Q: The target is the UPF0235 protein M899_1125 from Bacteriovorax sp. BSW11_IV: MLAGHPEQIISFLTDKNLTIVNPKVEGNSLIMGIDLWAKPGSKKEKIVIGEQGELIVYISERPVEGKANVAITKYVARSLGVSPSSFVLDGGARSKFKRFKLIYTFTDHKNVDYYLEKLKKLFL
The starting design is a 66-residue minibinder: NSPLENFLASFRLFLLVTRLRTAVLQRRIREARRTDPAEARRLERGLRRFLRSMRVMMRRYERAAQ

The predicted pose of the binder on its target:
Amino acid sequence: MLAGHPEQIISFLTDKNLTIVNPKVEGNSLIMGIDLWAKPGSKKEKIVIGEQGELIVYISERPVEGKANVAITKYVARSLGVSPSSFVLDGGARSKFKRFKLIYTFTDHKNVDYYLEKLKKLFL
Amino acid sequence: NSPLENFLASFRLFLLVTRLRTAVLQRRIREARRTDPAEARRLERGLRRFLRSMRVMMRRYERAAQ
């Protein structure tokens, strides 16, 4: 049985207008696809949800090939409370947005409430 | 979790996302029809695309359950 109520994460993100693609449960993990639009070279770093349901990521790192993806991964993962390996570029971009896989792994320390508090800090 | 437990939990999340996203889009369409008809039409097209994608996923779940 998956620990806690992962549907609360789904409900929170959907209420904030984030498009969630192909949600899955594997063991103690909640896995989903999200679409992302990066704005590198920004003076202020922030993460917001766009009108098309994409995650818009403003980072100060300059747009150097490959380096922007690393910077995006580190910033988003830190903001969500997940490891960088849990927020990765996924293939199959069928839109102008890049597709990322997001993995929430639930442990005694990082439970649903932990992840919800990170989300509230980021989007409320 | 067993493979069956993972499958059922994933299907429940798929249904939840479908229901919640549809409700959000329908509400936004209703609001836009009075103030921004072009946005309402864009949202209506987006909802149709989303529902087509959900029907594809529903068929995949149905096949996997056989």
């Amino acid at each position: 049985m998956l620990a806690g109520h992962p549907e609360q994460i789904i409900s929170f993100l959907t209420d904030k207008n984030l498009t969630i693609v192909n949600p899955k449960v594997e063991g103690n993990s909640l896995i989903m696809g999200i679409d992302l639009w990066a704005k590198p070279g920004s003076k202020k770093e922030k993460i917001v949800i766009g009108e098309q349901g994409e995650l818009i990521v403003y980072i100060s790192e300059r747009p150097v090939e490959g380096k922007a993806n690393v910077a995006i991964t580190k910033y988003v993962a830190r903001s969500l409370g997940v490891s960088p390996s849990s927020f990765v570029l996924d293939g199959g971009a069928r839109s102008k947005f890049k597709r990322f896989k997001l993995i929430y792994t639930f442990t005694d320390h990082k439970n649903v409430d932990y992840y919800l508090e990170k989300l509230k800090k980021l989007f409320l | 979790n067993s493979p069956l437990e993972n499958f059922l939990a994933s299907f429940r999340l798929f249904l939840l996302v479908t229901r919640l996203r549809t409700a959000v889009l329908q509400r936004r369409i209703r609001e836009a029809r009075r103030t921004d008809p072009a946005e309402a039409r864009r949202l209506e097209r987006g909802l149709r695309r989303f529902l087509r994608s959900m029907r594809v996923m529903m068929r995949r779940y149905e096949r996997a359950a056989q």
How does it sit?

A: All structures and binding effects here are model predictions, not experimental findings. The binder's first helix does most of the touching. Its Asn6 and Ser10 hydrogen-bond to the target backbone at Gly27 and Val25. Its Leu13, Leu16, Val17 and Leu20 cover a patch including target Ile10, Ile20 and Pro23, while its Arg21 and Arg28 hydrogen-bond to target Asn17. On the second helix, Glu39 lies near target Glu51.

Q: What do A9L and L16Y do?

A: Predicted affinity is much lower. Leu9 adds contact with target Leu2, and Tyr16 hydrogen-bonds to target Ser11, but binder Asn1 and Asn6 lose their bonds to target Gly27. The extra bulk may displace the helix.

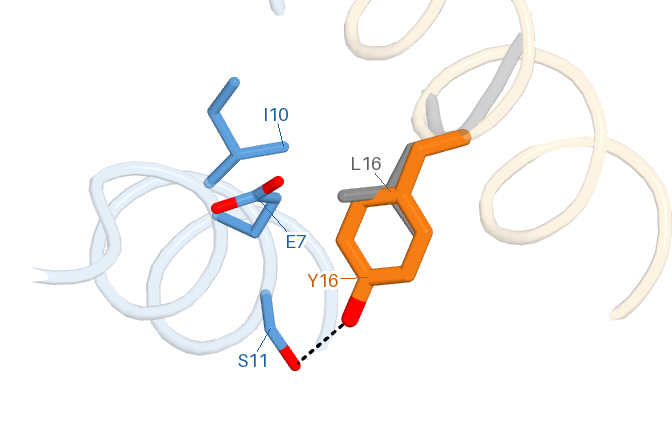
L16Y beside target Glu7, Ile10 and Ser11, with the old side chain gray, the new one orange and target residues blue. Each close-up shows one of several predicted models, with close polar atoms joined by dashes; the text follows the consensus of the predictions, so the two can differ.

Q: And N6T with R21S?

A: This candidate is a far poorer predicted binder. It has no reliable pose, so its contacts are unknown. Both original residues supplied hydrogen bonds: Asn6 to target Gly27, Arg21 to target Asn17 and Thr19.

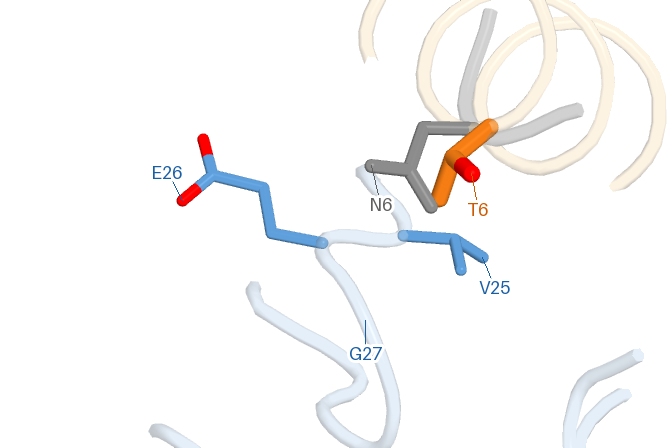
N6T overlaid on the earlier pose, near target Val25, Glu26 and Gly27.

Q: What about N6R and S10Y?

A: The calculation strongly disfavors them and cannot place the binder with confidence. Two small residues that bonded to the target backbone become large ones, which may not fit so close to it.

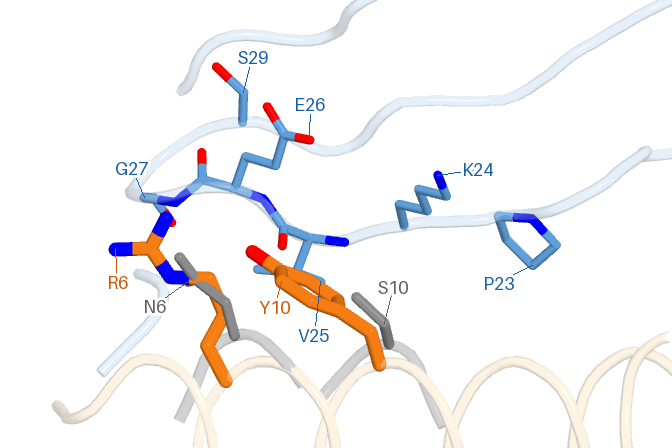
S10Y and N6R overlaid on the earlier pose, along target Pro23 to Gly27.

Q: How do N6Y and R21M fare?

A: Predicted affinity is again far lower, and the pose is uncertain. Methionine cannot reproduce Arg21's hydrogen bonds, and tyrosine may crowd Asn6's place against target Val25 and Glu26.

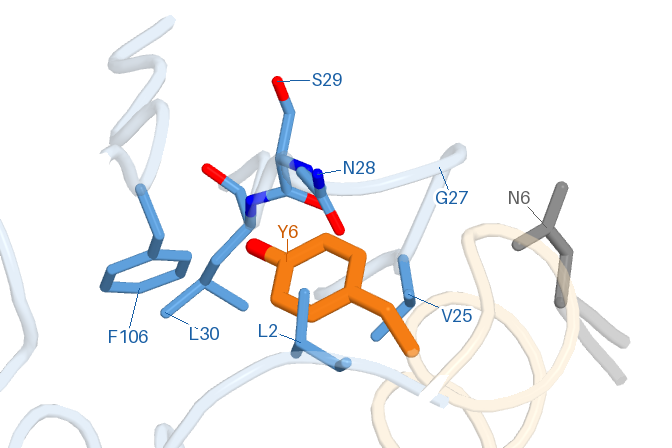
N6Y overlaid on the earlier pose, near target Leu2, Val25, Gly27 and Leu30.

Q: What happens with N6D and L13V?

A: This is a better predicted binder and becomes the working design. Asp6, similar in shape to asparagine, keeps the bond to target Gly27. Val13 trades contact with target Glu7 for Ile10, and binder Arg12 gains a salt bridge to Glu7. Either mutation could be responsible.

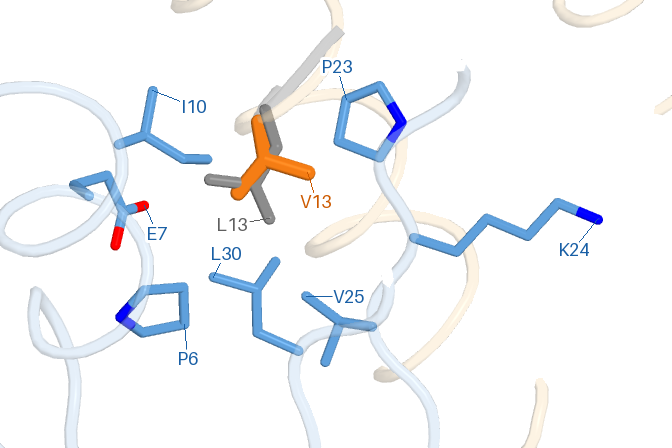
L13V among target Glu7, Ile10, Pro23 and Val25.

Q: Suppose D6R, S10N, V13Y and F14I come together?

A: They are heavily disfavored by the calculation. No dependable pose emerges. Phe14 only grazed target Pro23, so enlarging the three closely packed residues at 6, 10 and 13 seems the likelier cause.

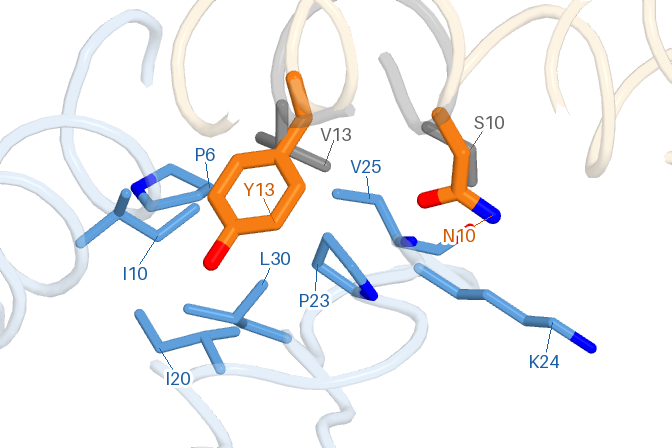
V13Y and S10N overlaid on the earlier pose, near target Ile10, Pro23, Lys24 and Val25.

Q: What of N1V and A9E?

A: Predicted affinity is lower than for the working design. Val1 loses Asn1's hydrogen bonds to the backbone of target Met1 and Gly27. Glu9 touches both Met1 and Val25 of the target, but a charge may suit those nonpolar neighbors poorly.

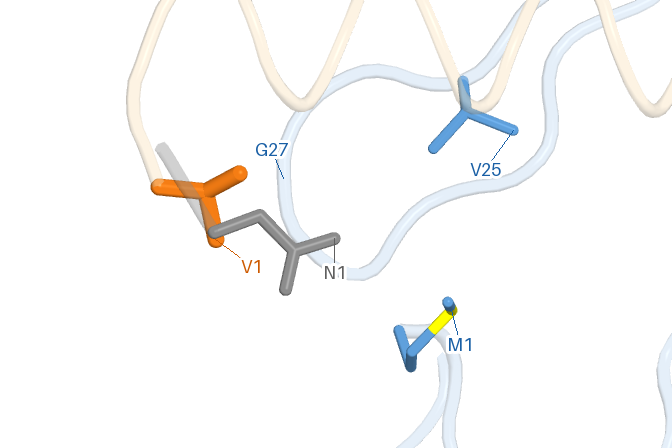
N1V near target Met1, Val25 and Gly27.

Q: And F14L with L20I?

A: The result is a poorer predicted binder. Leu14 makes no lasting contact, and Ile20 still meets target Ser11 and Thr14. However, binder Val13 loses target Val25, and Val17 loses target Ile20 and Pro23, suggesting that the helix sits less snugly.

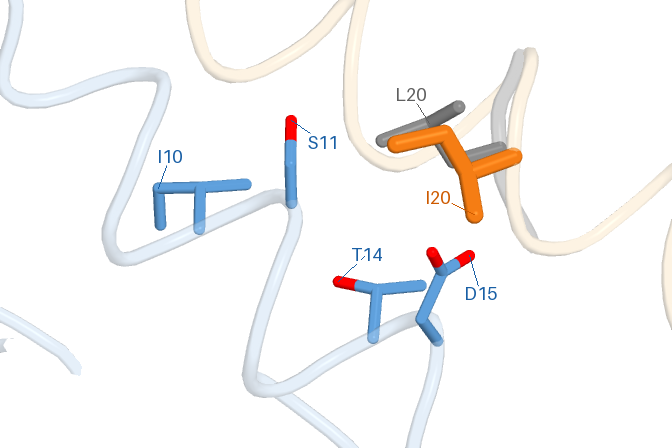
L20I beside target Ile10, Ser11, Thr14 and Asp15.

Q: How about V17L and V24I?

A: The calculation disfavors this pair. Leu17 keeps valine's partners and Ile24 settles against target Thr14, but binder Leu20 loses Thr14 and Val13 loses target Val25. The larger side chains may prop their neighbors away.

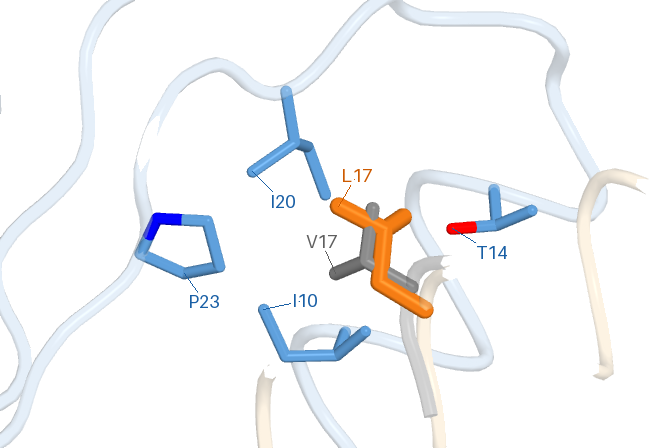
V17L among target Ile10, Thr14, Ile20 and Pro23.

Q: What do N1Q, D6N, V13L and Q26N give?

A: Predicted affinity is lower. Positions 6 and 13 regain their starting residues and contacts, and binder Arg12's salt bridge to target Glu7 disappears. Gln1 bonds to target Met1 but no longer to Gly27, while position 26 stays off the interface.

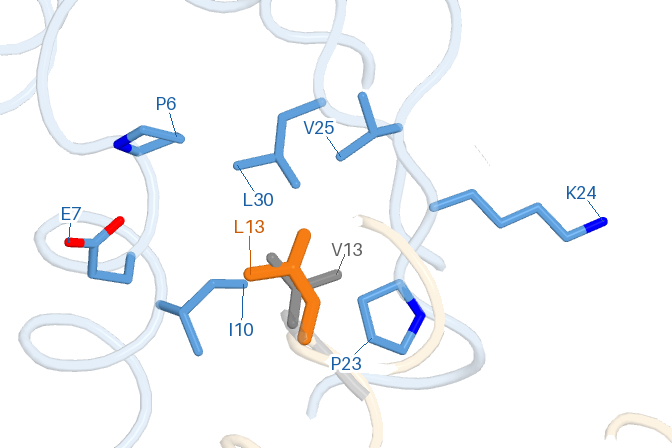
V13L near target Glu7, Ile10, Pro23 and Val25.

Q: And N1T, D6W, A9E and R28K?

A: This candidate is a much poorer predicted binder. Trp6 bonds to the backbone of target Val25 instead of Gly27, Thr1 loses Asn1's hydrogen bonds, and Glu9 sits near target Glu7, where like charges may repel. Lys28 preserves the bond to target Asn17.

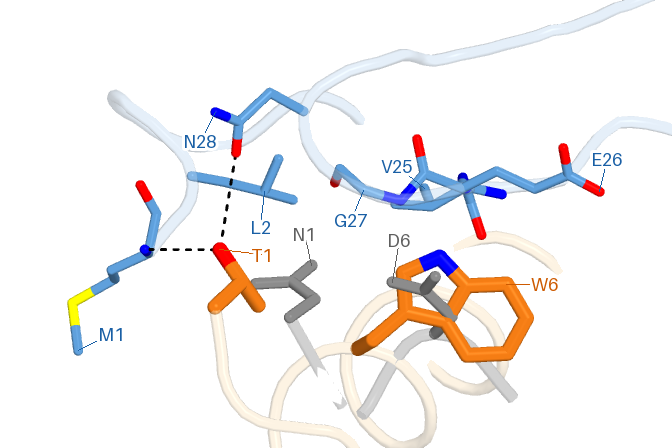
D6W and N1T near target Met1, Val25, Glu26 and Gly27.

Q: What about E39K and M57Q?

A: The calculation favors them, and both enter the working design. Lys39 rests against target Glu51, where Glu39 had no stable contact, and binder Arg42 gains a salt bridge to it. Gln57, like methionine, only brushes target Asn22. Better charge matching is a plausible explanation, though neither mutation appears alone.

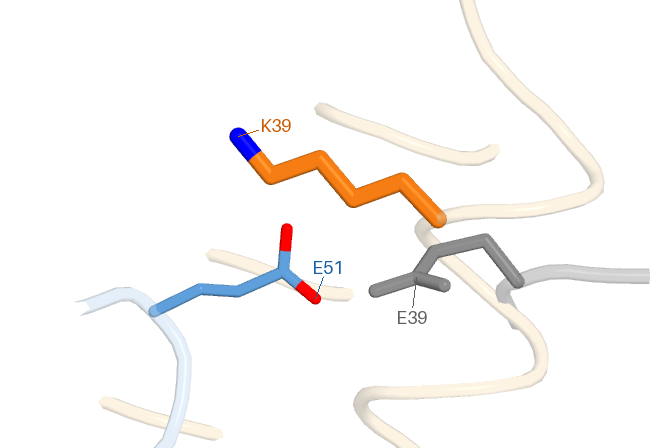
E39K beside target Glu51.

Q: How does V13L fare with V24R?

A: Predicted affinity is lower. Arg24 leaves target Thr14 to hydrogen-bond with Asp15 and Asn17, while binder Arg21 loses its bond to Asn17's backbone. Leu13 exchanges target Ile10 and Val25 for Glu7, and binder Val17 loses target Pro23. The new bonds apparently do not repay these losses.

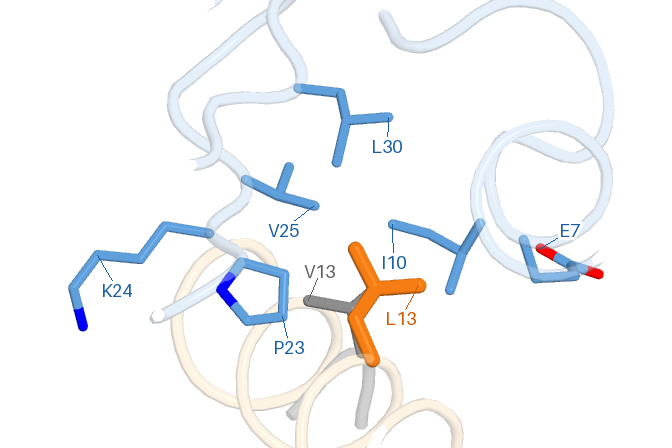
V13L with target Glu7, Ile10, Pro23 and Val25 around it.

Q: And D6R with L16V?

A: The pair is strongly disfavored by the calculation. The pose is unresolved, as in every candidate carrying Arg6. Arginine may be too long for Asp6's site by target Gly27, although shortening Leu16 could also cost packing on target Glu7 and Ile10.

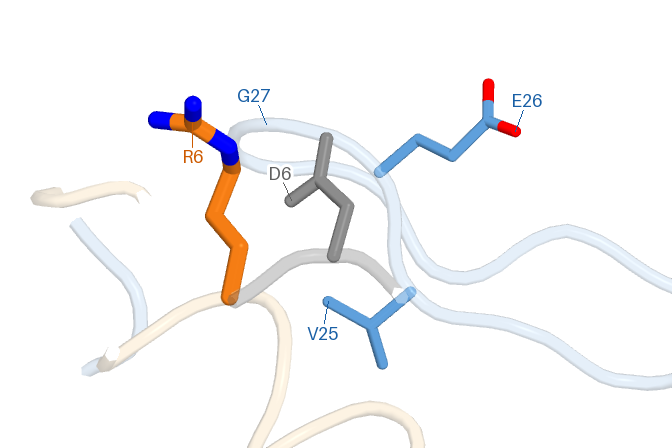
D6R overlaid on the earlier pose, beside target Val25, Glu26 and Gly27.

Q: What follows from N1D, R21S, R49S and Y61F?

A: Predicted affinity is about the same, so the working design stays. Ser21 gives up the bonds to target Asn17 and Thr19, Asp1 loses target Gly27, and positions 49 and 61 have little contact before or after. The contacts do not explain this tolerance, but it hints that position 6 drove the earlier losses involving Arg21.

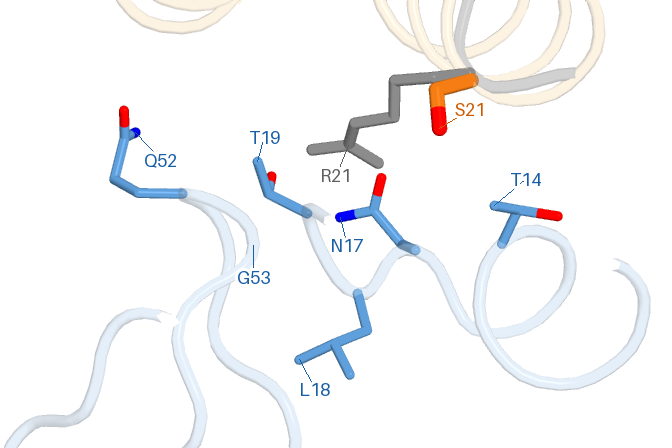
R21S near target Thr14, Asn17, Leu18 and Thr19.

Q: What about V13L, Q26N, S53R and R60E?

A: This candidate is a better predicted binder, and all four mutations are kept. Unlike serine, Arg53 reaches the target, touching Val21 and forming a salt bridge with Asp35. Binder Phe50, Met54 and Gln57 gain contacts with target Thr19, Val21 and Asn22, respectively. Leu13 again swaps target Ile10 and Val25 for Glu7, and Asn26 and Glu60 make no lasting contact. Since V13L and Q26N also occur in a poorer candidate, the second helix probably supplies the gain.

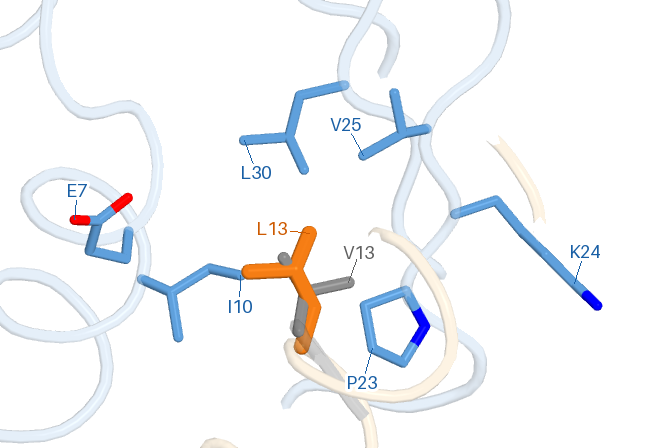
V13L beside target Glu7, Ile10, Pro23 and Val25.

Q: Which design is best overall?

A: That one, with far higher predicted affinity than the start and a confidently modelled interface. It carries N6D, Q26N, E39K, S53R, M57Q and R60E, with position 13 back to leucine.

Its sequence is: NSPLEDFLASFRLFLLVTRLRTAVLNRRIREARRTDPAKARRLERGLRRFLRRMRVQMREYERAAQ

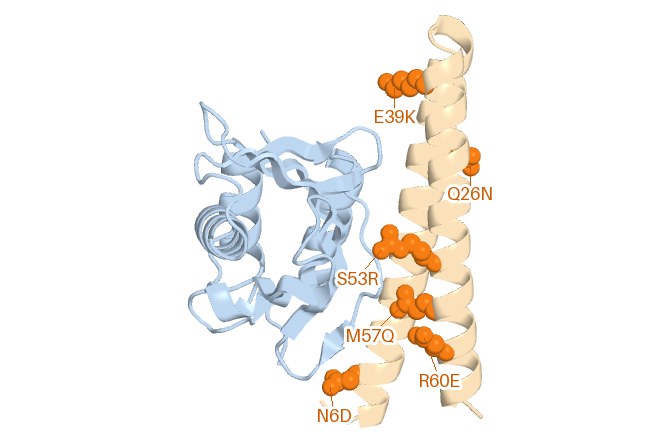
The final complex, with the target pale blue, the binder pale orange and side chains that differ from the start as orange spheres.

Q: What does this target want from a binder?

A: The predictions favor compact polar residues against the target backbone at Val25 to Gly27: aspartate or asparagine at binder position 6 and serine at 10. They favor alanine at 9 and aliphatic side chains over the patch around target Ile10 and Pro23: leucine or valine at 13, leucine at 16 and 20, and valine at 17. Arg21 and Arg28 bond to target Asn17, though Arg21 appears replaceable.

On the second helix, they favor positive charge at 39 and 42 facing target Glu51 and at 53 facing Asp35, with Phe50, Met54 and Gln57 along target Thr19 to Asn22.

Candidates with threonine, arginine or an aromatic at 6, glutamate at 9, or tyrosine at 10, 13 or 16 are all disfavored, though always with other mutations present. The predictions argue against adding bulk to the first helix's binding face, where new contacts often come with the loss of existing ones.